Scientist: What sort of surface does this minibinder cover on its target, the Trm112p-like domain-containing protein from Cryptosporidium?

The target sequence is MRLLTHNILMCNRKCCKNGFPLEIKLRGDKEEATSQLDTYFSREQIQSMLEKLDWEVLVSTAAKFDIELPISYNLEDKNDDIFLKAVHNAIMNFQILEADLICPICNHKYTVSKGVPNMLDQENIINNVDIDMNI

The binder starts as PPISIEEIFEQFRLYIDEGDEEILEQIADSLSKRPPEELEVIKDQIIDEIFEKVPNTEIRRKIMQAIFQIKAQ

The predicted pose of the binder on its target:
């Protein structure tokens, strides 16, 4: 799971619509639970994404994994390839492989396994639900 | 044949214009029939496109809800 994905990923439980951001709790050691890819850097792609990112969430989340980003950025930064490459590395190259995602409102847990987040409102809780969800 | 990223965004644009939730369901149903590895690549491509090209946060969120509610088959 990329931090780009995390930046918009929300709790989808009926009682807790829009729980955000989800807390990332690694399952196991950082060396096993995370990885670093080397993906193609597109300057224009990263520039177009900047305004749509929740920057505070990205910076605070990245810092937990020793990825430093400035708390704020200006117009000069938006055209600085060093800055744009740092953003690209944080949102595209860094991978969460094994983790729990925890809603800050209802504490519901979602799983990331092999880099894939499972956001289905199901099996871990649904199997014990008496309301039958009608899904 | 697999749905191209262009076709996916054409369908999402139609959703934006018409507000018809059935369009999102049809996209999700089509994607649920793909191999898991292919589906995850397509999800990442959709996420890239919504951050590049979709300025409305609510529309981005609805697209995310649709693609992450896909049941494995």
């Amino acid at each position: 799971m990329r931090l780009l994905t995390h930046n918009i990923l929300m709790c989808n439980r009926k009682c807790c619509k829009n729980g955000f951001p989800l807390e990332i709790k690694l399952r196991g050691d950082k060396e096993e639970a995370t990885s670093q890819l080397d993906t193609y850097f597109s300057r224009e792609q990263i520039q177009s994404m900047l305004e749509k990112l929740d920057w505070e969430v990205l910076v605070s989340t990245a810092a937990k994994f020793d990825i430093e980003l400035p708390i704020s950025y200006n117009l000069e930064d938006k055209n600085d390839d060093i800055f744009l490459k740092a953003v690209h590395n944080a949102i595209m190259n860094f991978q969460i492989l094994e983790a729990d995602l925890i809603c800050p409102i209802c504490n519901h847990k979602y799983t990331v396994s092999k880099g894939v987040p499972n956001m289905l409102d199901q099996e871990n809780i649904i199997n014990n639900v008496d309301i039958d969800m009608n899904i | 044949p697999p749905i191209s990223i262009e076709e996916i965004f054409e369908q999402f644009r139609l959703y934006i214009d018409e507000g018809d939730e059935e369009i999102l369901e049809q996209i999700a149903d089509s994607l649920s029939k793909r191999p898991p590895e292919e589906l995850e690549v397509i999800k990442d491509q959709i996420i890239d496109e919504i951050f590049e090209k979709v300025p409305n946060t609510e529309i981005r969120r609805k697209i995310m809800q649709a693609i992450f509610q896909i049941k494995a088959q």

Colleague: It covers a largely hydrophobic patch, assembled from helices, loops and a short strand, with positive charges at target R2 and K52. The binder meets it with its third and fourth helices. Every structure and every effect on binding here is computed, not measured. Each variant is compared with the parent sequence, meaning the best design up to that point.

Scientist: What happens with F to I at binder position 51?

Colleague: Predicted binding is greatly reduced. F51, in helix 3, nestles among target L4, I8, M49, K52 and L53. Isoleucine no longer reaches L53. Binder R60 also loses target I8, and binder Q69 loses its hydrogen bond to the backbone of target M119. A smaller, branched side chain probably fills this hollow less well than a ring.

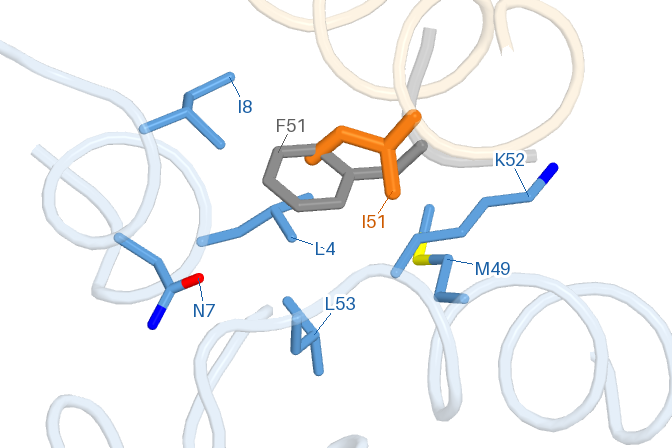
F to I at binder position 51, old side chain gray and new orange, with target residues including L4, I8 and L53 in blue. Throughout, dashed lines are the polar contacts of just the one model drawn; the text counts only contacts that most of the models share.

Scientist: And F to L at position 68?

Colleague: Predicted binding is essentially unchanged, so the parent sequence stays. In helix 4, F68 lies against target T5, L9, P117 and M119. Leucine keeps only L9 and M119, while binder Q69 picks up target L120 and binder R60 loses target I8. This site apparently can do without a ring.

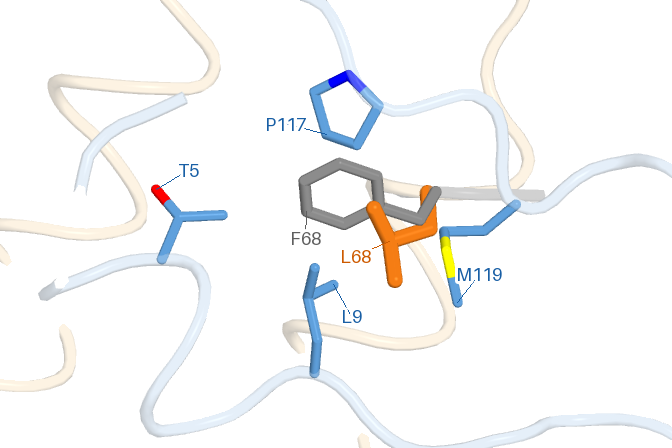
F to L at binder position 68, with target T5, L9, P117 and M119.

Scientist: What about combining E to A at position 10, P to L at 36, E to L at 52 and P to E at 55?

Colleague: That gives a predicted loss. Positions 10 and 36 have no lasting contact with the target, before or after. Binder L52 still touches target Q45 and M49, but gives up glutamate's hydrogen bond to Q45, and its backbone hydrogen bond moves from target K52 to S48. Binder E55 gains a salt bridge to K52. The loss cannot be assigned to any one edit.

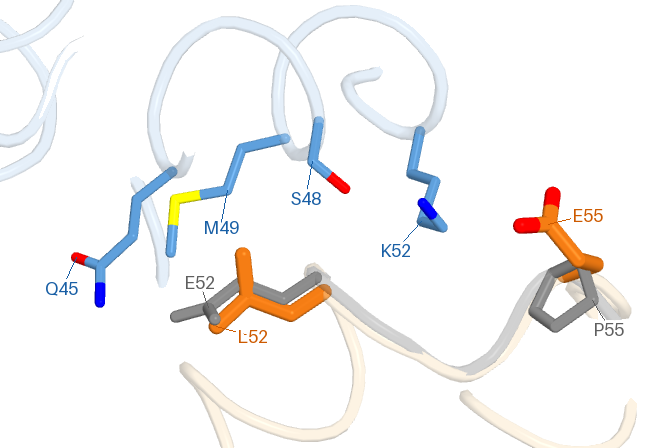
E to L at binder position 52 and P to E at 55, with target Q45, S48, M49 and K52.

Scientist: How does R to W at position 60 fare?

Colleague: The predicted loss is large. R60, in helix 4, rests against target I8 and K52 and hydrogen bonds to the K52 backbone. The variant cannot be placed reliably, so its contacts are unknown. A rigid, bulky ring may be a poor substitute for a flexible chain with a polar tip.

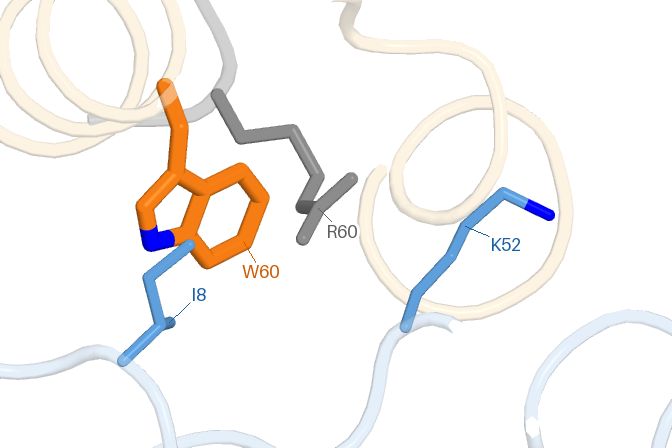
R to W at binder position 60, overlaid on the parent pose, with target I8 and K52.

Scientist: What does I to E at position 70 do?

Colleague: It reduces predicted binding. This loop isoleucine only grazes target L120, and glutamate makes no consistent contact. Binder Q69 also loses its hydrogen bond to target M119. The effect may be indirect, perhaps through how this end of the binder folds.

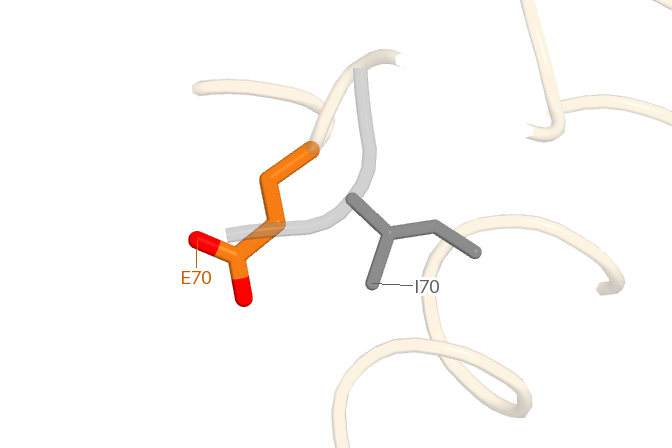
I to E at binder position 70, with no target residue near enough to draw.

Scientist: Suppose D to L at position 48 comes with F to S at 51, E to P at 52 and Q to R at 69.

Colleague: Predicted binding falls sharply, and no dependable arrangement of the complex emerges. The edits remove the charge that pairs binder D48 with target R2, take away the ring at 51, and put proline, which tends to disrupt helices, into helix 3. Any of these could contribute.

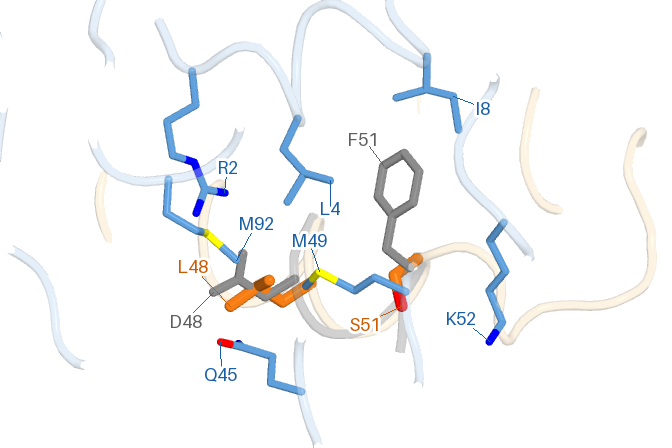
F to S at binder position 51 and D to L at 48, overlaid on the parent pose near target R2, L4 and M49.

Scientist: And F to Y at position 51, E to L at 52, R to D at 61 and M to L at 64?

Colleague: Together they bring a large predicted loss, with the binder's placement uncertain. In the parent sequence, R61 and M64 of helix 4 cover target M10 and I8, respectively. Short, charged aspartate might cover a methionine poorly, but this variant does not separate the effects of its edits.

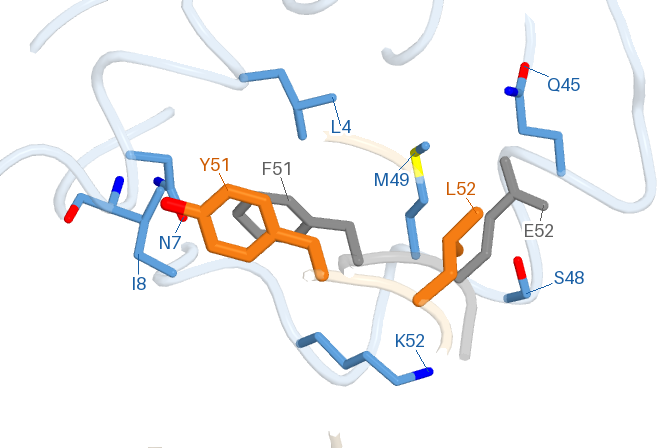
F to Y at binder position 51 and E to L at 52, overlaid on the parent pose near target L4, Q45 and M49.

Scientist: What about Q to R at position 69 alone?

Colleague: Predicted binding holds about level. Glutamine's hydrogen bond to the backbone of target M119 gives way to a faint contact with target L120, so that bond seems dispensable. The edit is not carried forward.

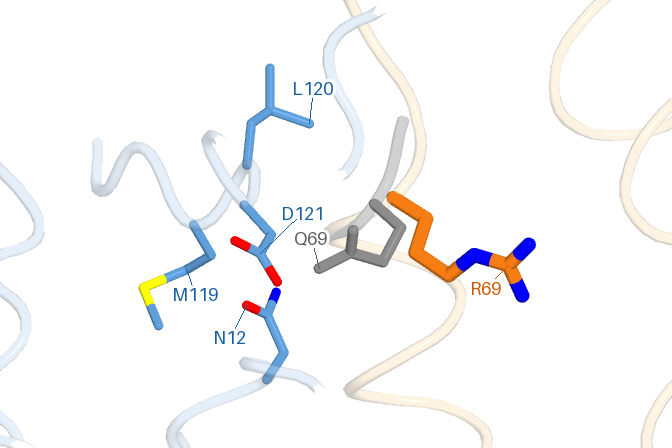
Q to R at binder position 69, with target N12, M119, L120 and D121.

Scientist: And F to D at position 51?

Colleague: A large predicted loss follows. The modelled complex is too uncertain to show new contacts, but aspartate would put a short, charged group where the ring meets target L4, I8 and M49. Lost packing and the cost of shielding a charge from water are both plausible causes.

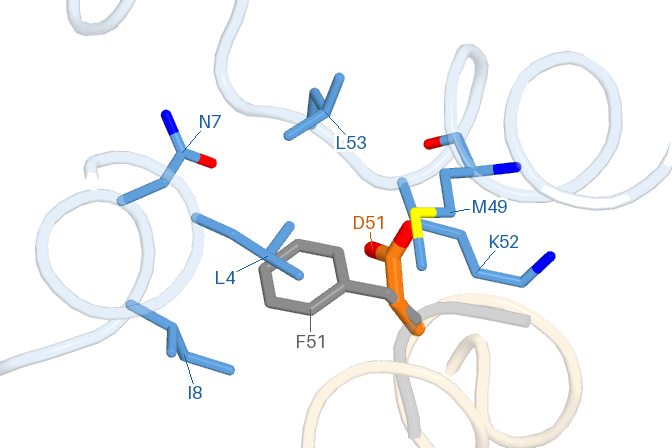
F to D at binder position 51, overlaid on the parent pose near target L4, I8, M49 and L53.

Scientist: What comes of E to F at position 40, D to E at 48, V to I at 54 and Q to M at 69?

Colleague: Predicted binding is reduced. Binder F40 still meets target V116, and I54 still skims target K52. The longer E48 keeps the salt bridge to target R2, reaches target M92 and hydrogen bonds to target Q45. However, the binder shifts, its M69 has no stable partner, and its F68 loses target T5. Added contacts at one position need not improve the whole interface.

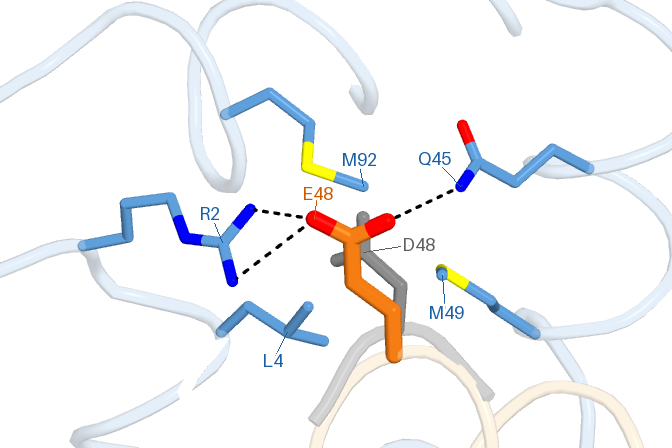
D to E at binder position 48, with target R2, L4, Q45, M49 and M92.

Scientist: How about E to M at position 52?

Colleague: There is no clear predicted gain or loss. Methionine keeps contact with target Q45 and M49 and adds S48, but the hydrogen bond to Q45 goes, as does the backbone bond between binder F51 and target K52. The extra packing may offset those losses.

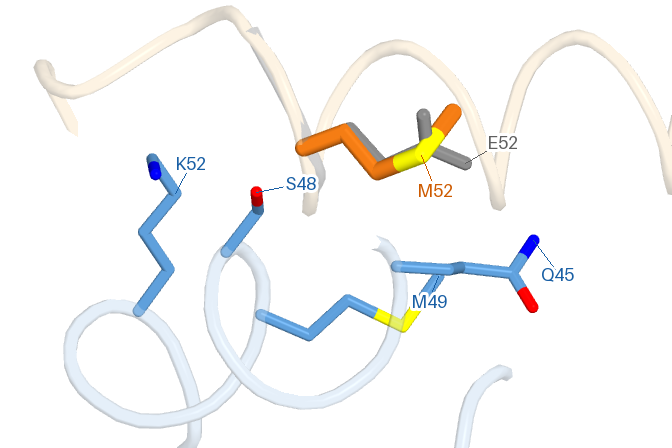
E to M at binder position 52, with target Q45, S48, M49 and K52.

Scientist: And D to E at position 44?

Colleague: Predicted binding stays much the same, so the starting design remains the parent sequence. This helix 3 residue keeps its packing and backbone hydrogen bond with target R2 but loses the salt bridge. Binder D48 also pairs with R2, which may cushion the change.

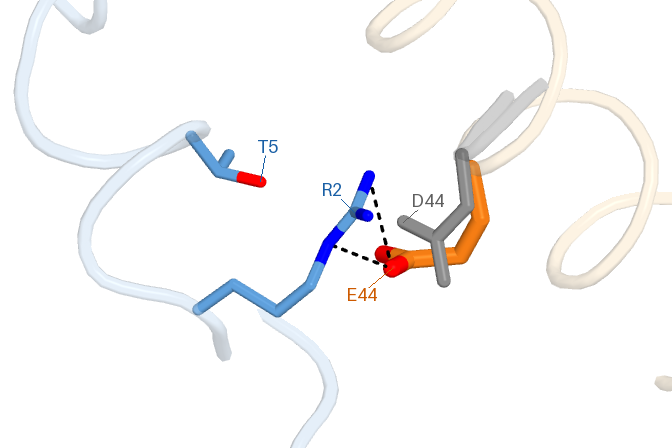
D to E at binder position 44, with target R2 and T5.

Scientist: What does F to M at position 68 do?

Colleague: It gives a predicted gain, and M68 enters the parent sequence. Methionine lets go of target T5 but holds L9, P117 and M119, whereas leucine here also loses P117. Its flexible, unbranched chain may follow this surface more comfortably, though the contacts alone do not explain its advantage over phenylalanine.

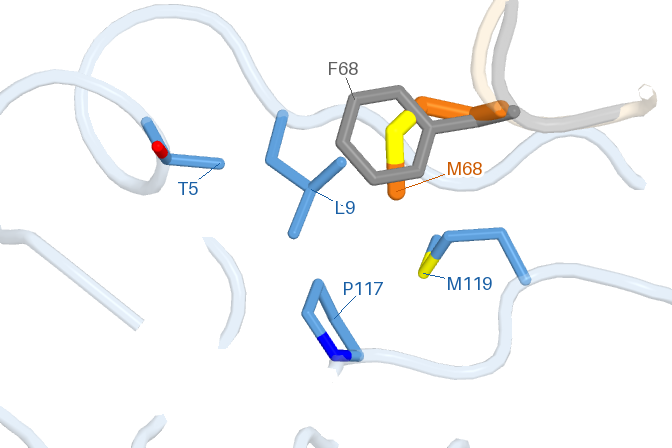
F to M at binder position 68, with target T5, L9, P117 and M119.

Scientist: What about binder Q to K at position 45, E to L at 49, F to Y at 51 and E to L at 52?

Colleague: Predicted binding is improved, and all four edits are carried forward. Y51 preserves the ring's contacts and adds a hydrogen bond to the backbone of target L4, presumably through its hydroxyl. Binder L52 lies against target Q45 and M49 without glutamate's hydrogen bonds, while binder positions 45 and 49 still make no regular contact. The binder shifts, bringing its M64 onto target T5, and its R60 and Q69 lose their bonds to the target backbone.

Tyrosine's new bond is an appealing explanation, but no variant isolates it. The same Y51 and L52 also appear in the earlier large predicted loss, so the surrounding sequence evidently matters.

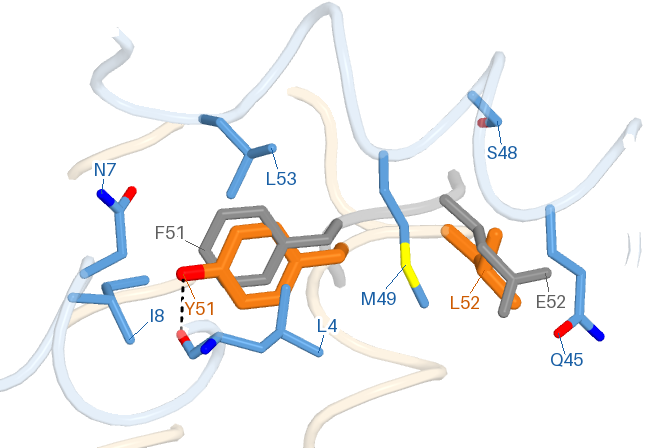
F to Y at binder position 51 and E to L at 52, near target L4, I8, Q45 and M49.

Scientist: And R to Y at position 60, M to Y at 64, Q to L at 65 and M to I at 68?

Colleague: Predicted binding drops steeply, leaving no trustworthy placement. In the parent sequence, R60 touches target I8 and K52, M64 covers target T5, I8 and L9, and M68 extends the packing to target P117 and M119. Replacing these flexible chains with rings and a branched residue may spoil the fit of helix 4.

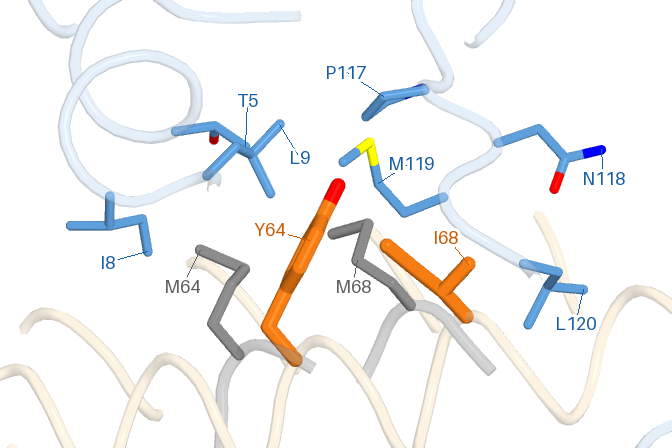
M to I at binder position 68 and M to Y at 64, overlaid on the parent pose near target I8, L9 and M119.

Scientist: How does Q to N at position 65 fare?

Colleague: It leaves predicted binding about where it is and is not kept. Neither amide engages the target consistently from this spot in helix 4, so shortening the side chain probably matters little.

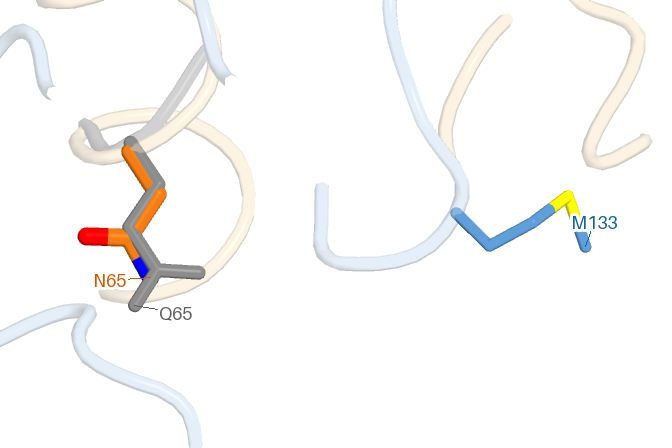
Q to N at binder position 65, with target M133.

Scientist: And P to E at position 55 on its own?

Colleague: Predicted binding is effectively unchanged, and proline stays. Glutamate turns this loop's glancing contact with target K52 into a salt bridge. Such pairs often bring little when exposed, because water already accommodates both charges, and that may apply here.

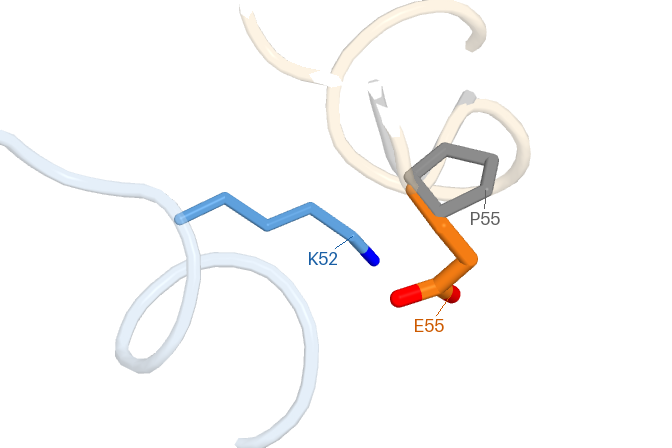
P to E at binder position 55, with target K52.

Scientist: What happens with E to P at position 40?

Colleague: The predicted effect is neutral, so the edit is not adopted. Proline touches target V116 as glutamate does, though binder M64 loses target T5. Position 40 lies early in helix 3, which may make proline easier to tolerate.

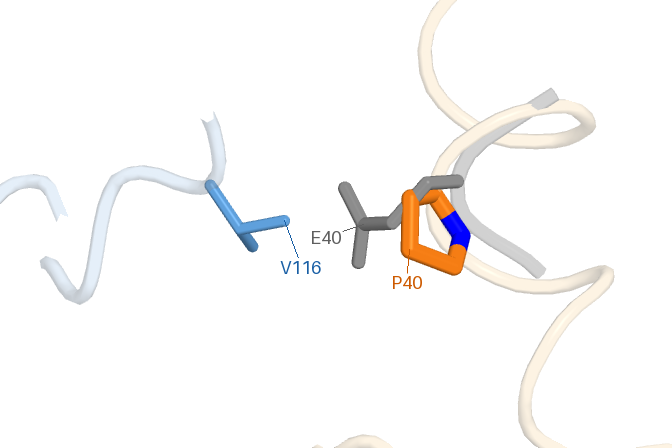
E to P at binder position 40, with target V116.

Scientist: Which design comes out best overall?

Colleague: The best predicted binder is PPISIEEIFEQFRLYIDEGDEEILEQIADSLSKRPPEELEVIKDKIIDLIYLKVPNTEIRRKIMQAIMQIKAQ

It carries Q to K at position 45, E to L at 49, F to Y at 51, E to L at 52 and F to M at 68. Predicted binding is improved over the start, and the interface is modelled with confidence.

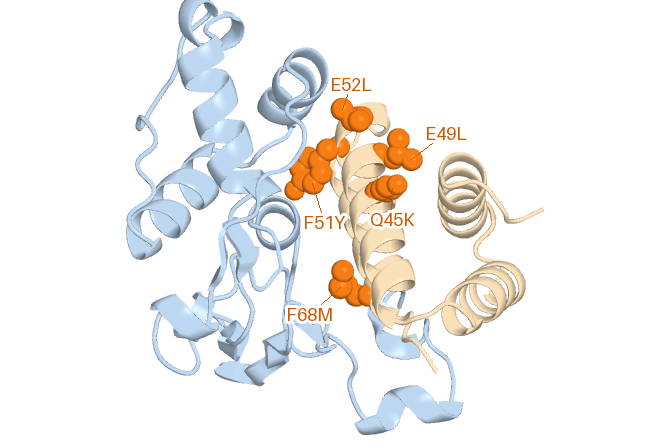
The whole final complex, target pale blue and binder pale orange, with side chains that differ from the start as orange spheres.

Scientist: So what does this target want from a binder?

Colleague: The predictions favor an aromatic ring at binder position 51, seated among target L4, I8, M49, K52 and L53. The best design uses tyrosine, which also bonds to the target backbone, with leucine beside it at 52. In helix 4, they favor long, flexible side chains: methionine at 68 against target L9, P117 and M119, and arginine over tryptophan at 60. Binder R61 and M64 complete that face, though the evidence for them comes only from combined edits. In helix 3, binder I47 covers target L4 and T5, and acidic residues at 44 and 48 meet target R2.

Binder positions 40, 55, 65 and 69 each tolerate a substitution, and an extra salt bridge to target K52 brings no clear predicted gain. The predictions argue against isoleucine or aspartate at 51, glutamate at 70, and loading the contact face of helix 4 with bulky rings at 60 and 64.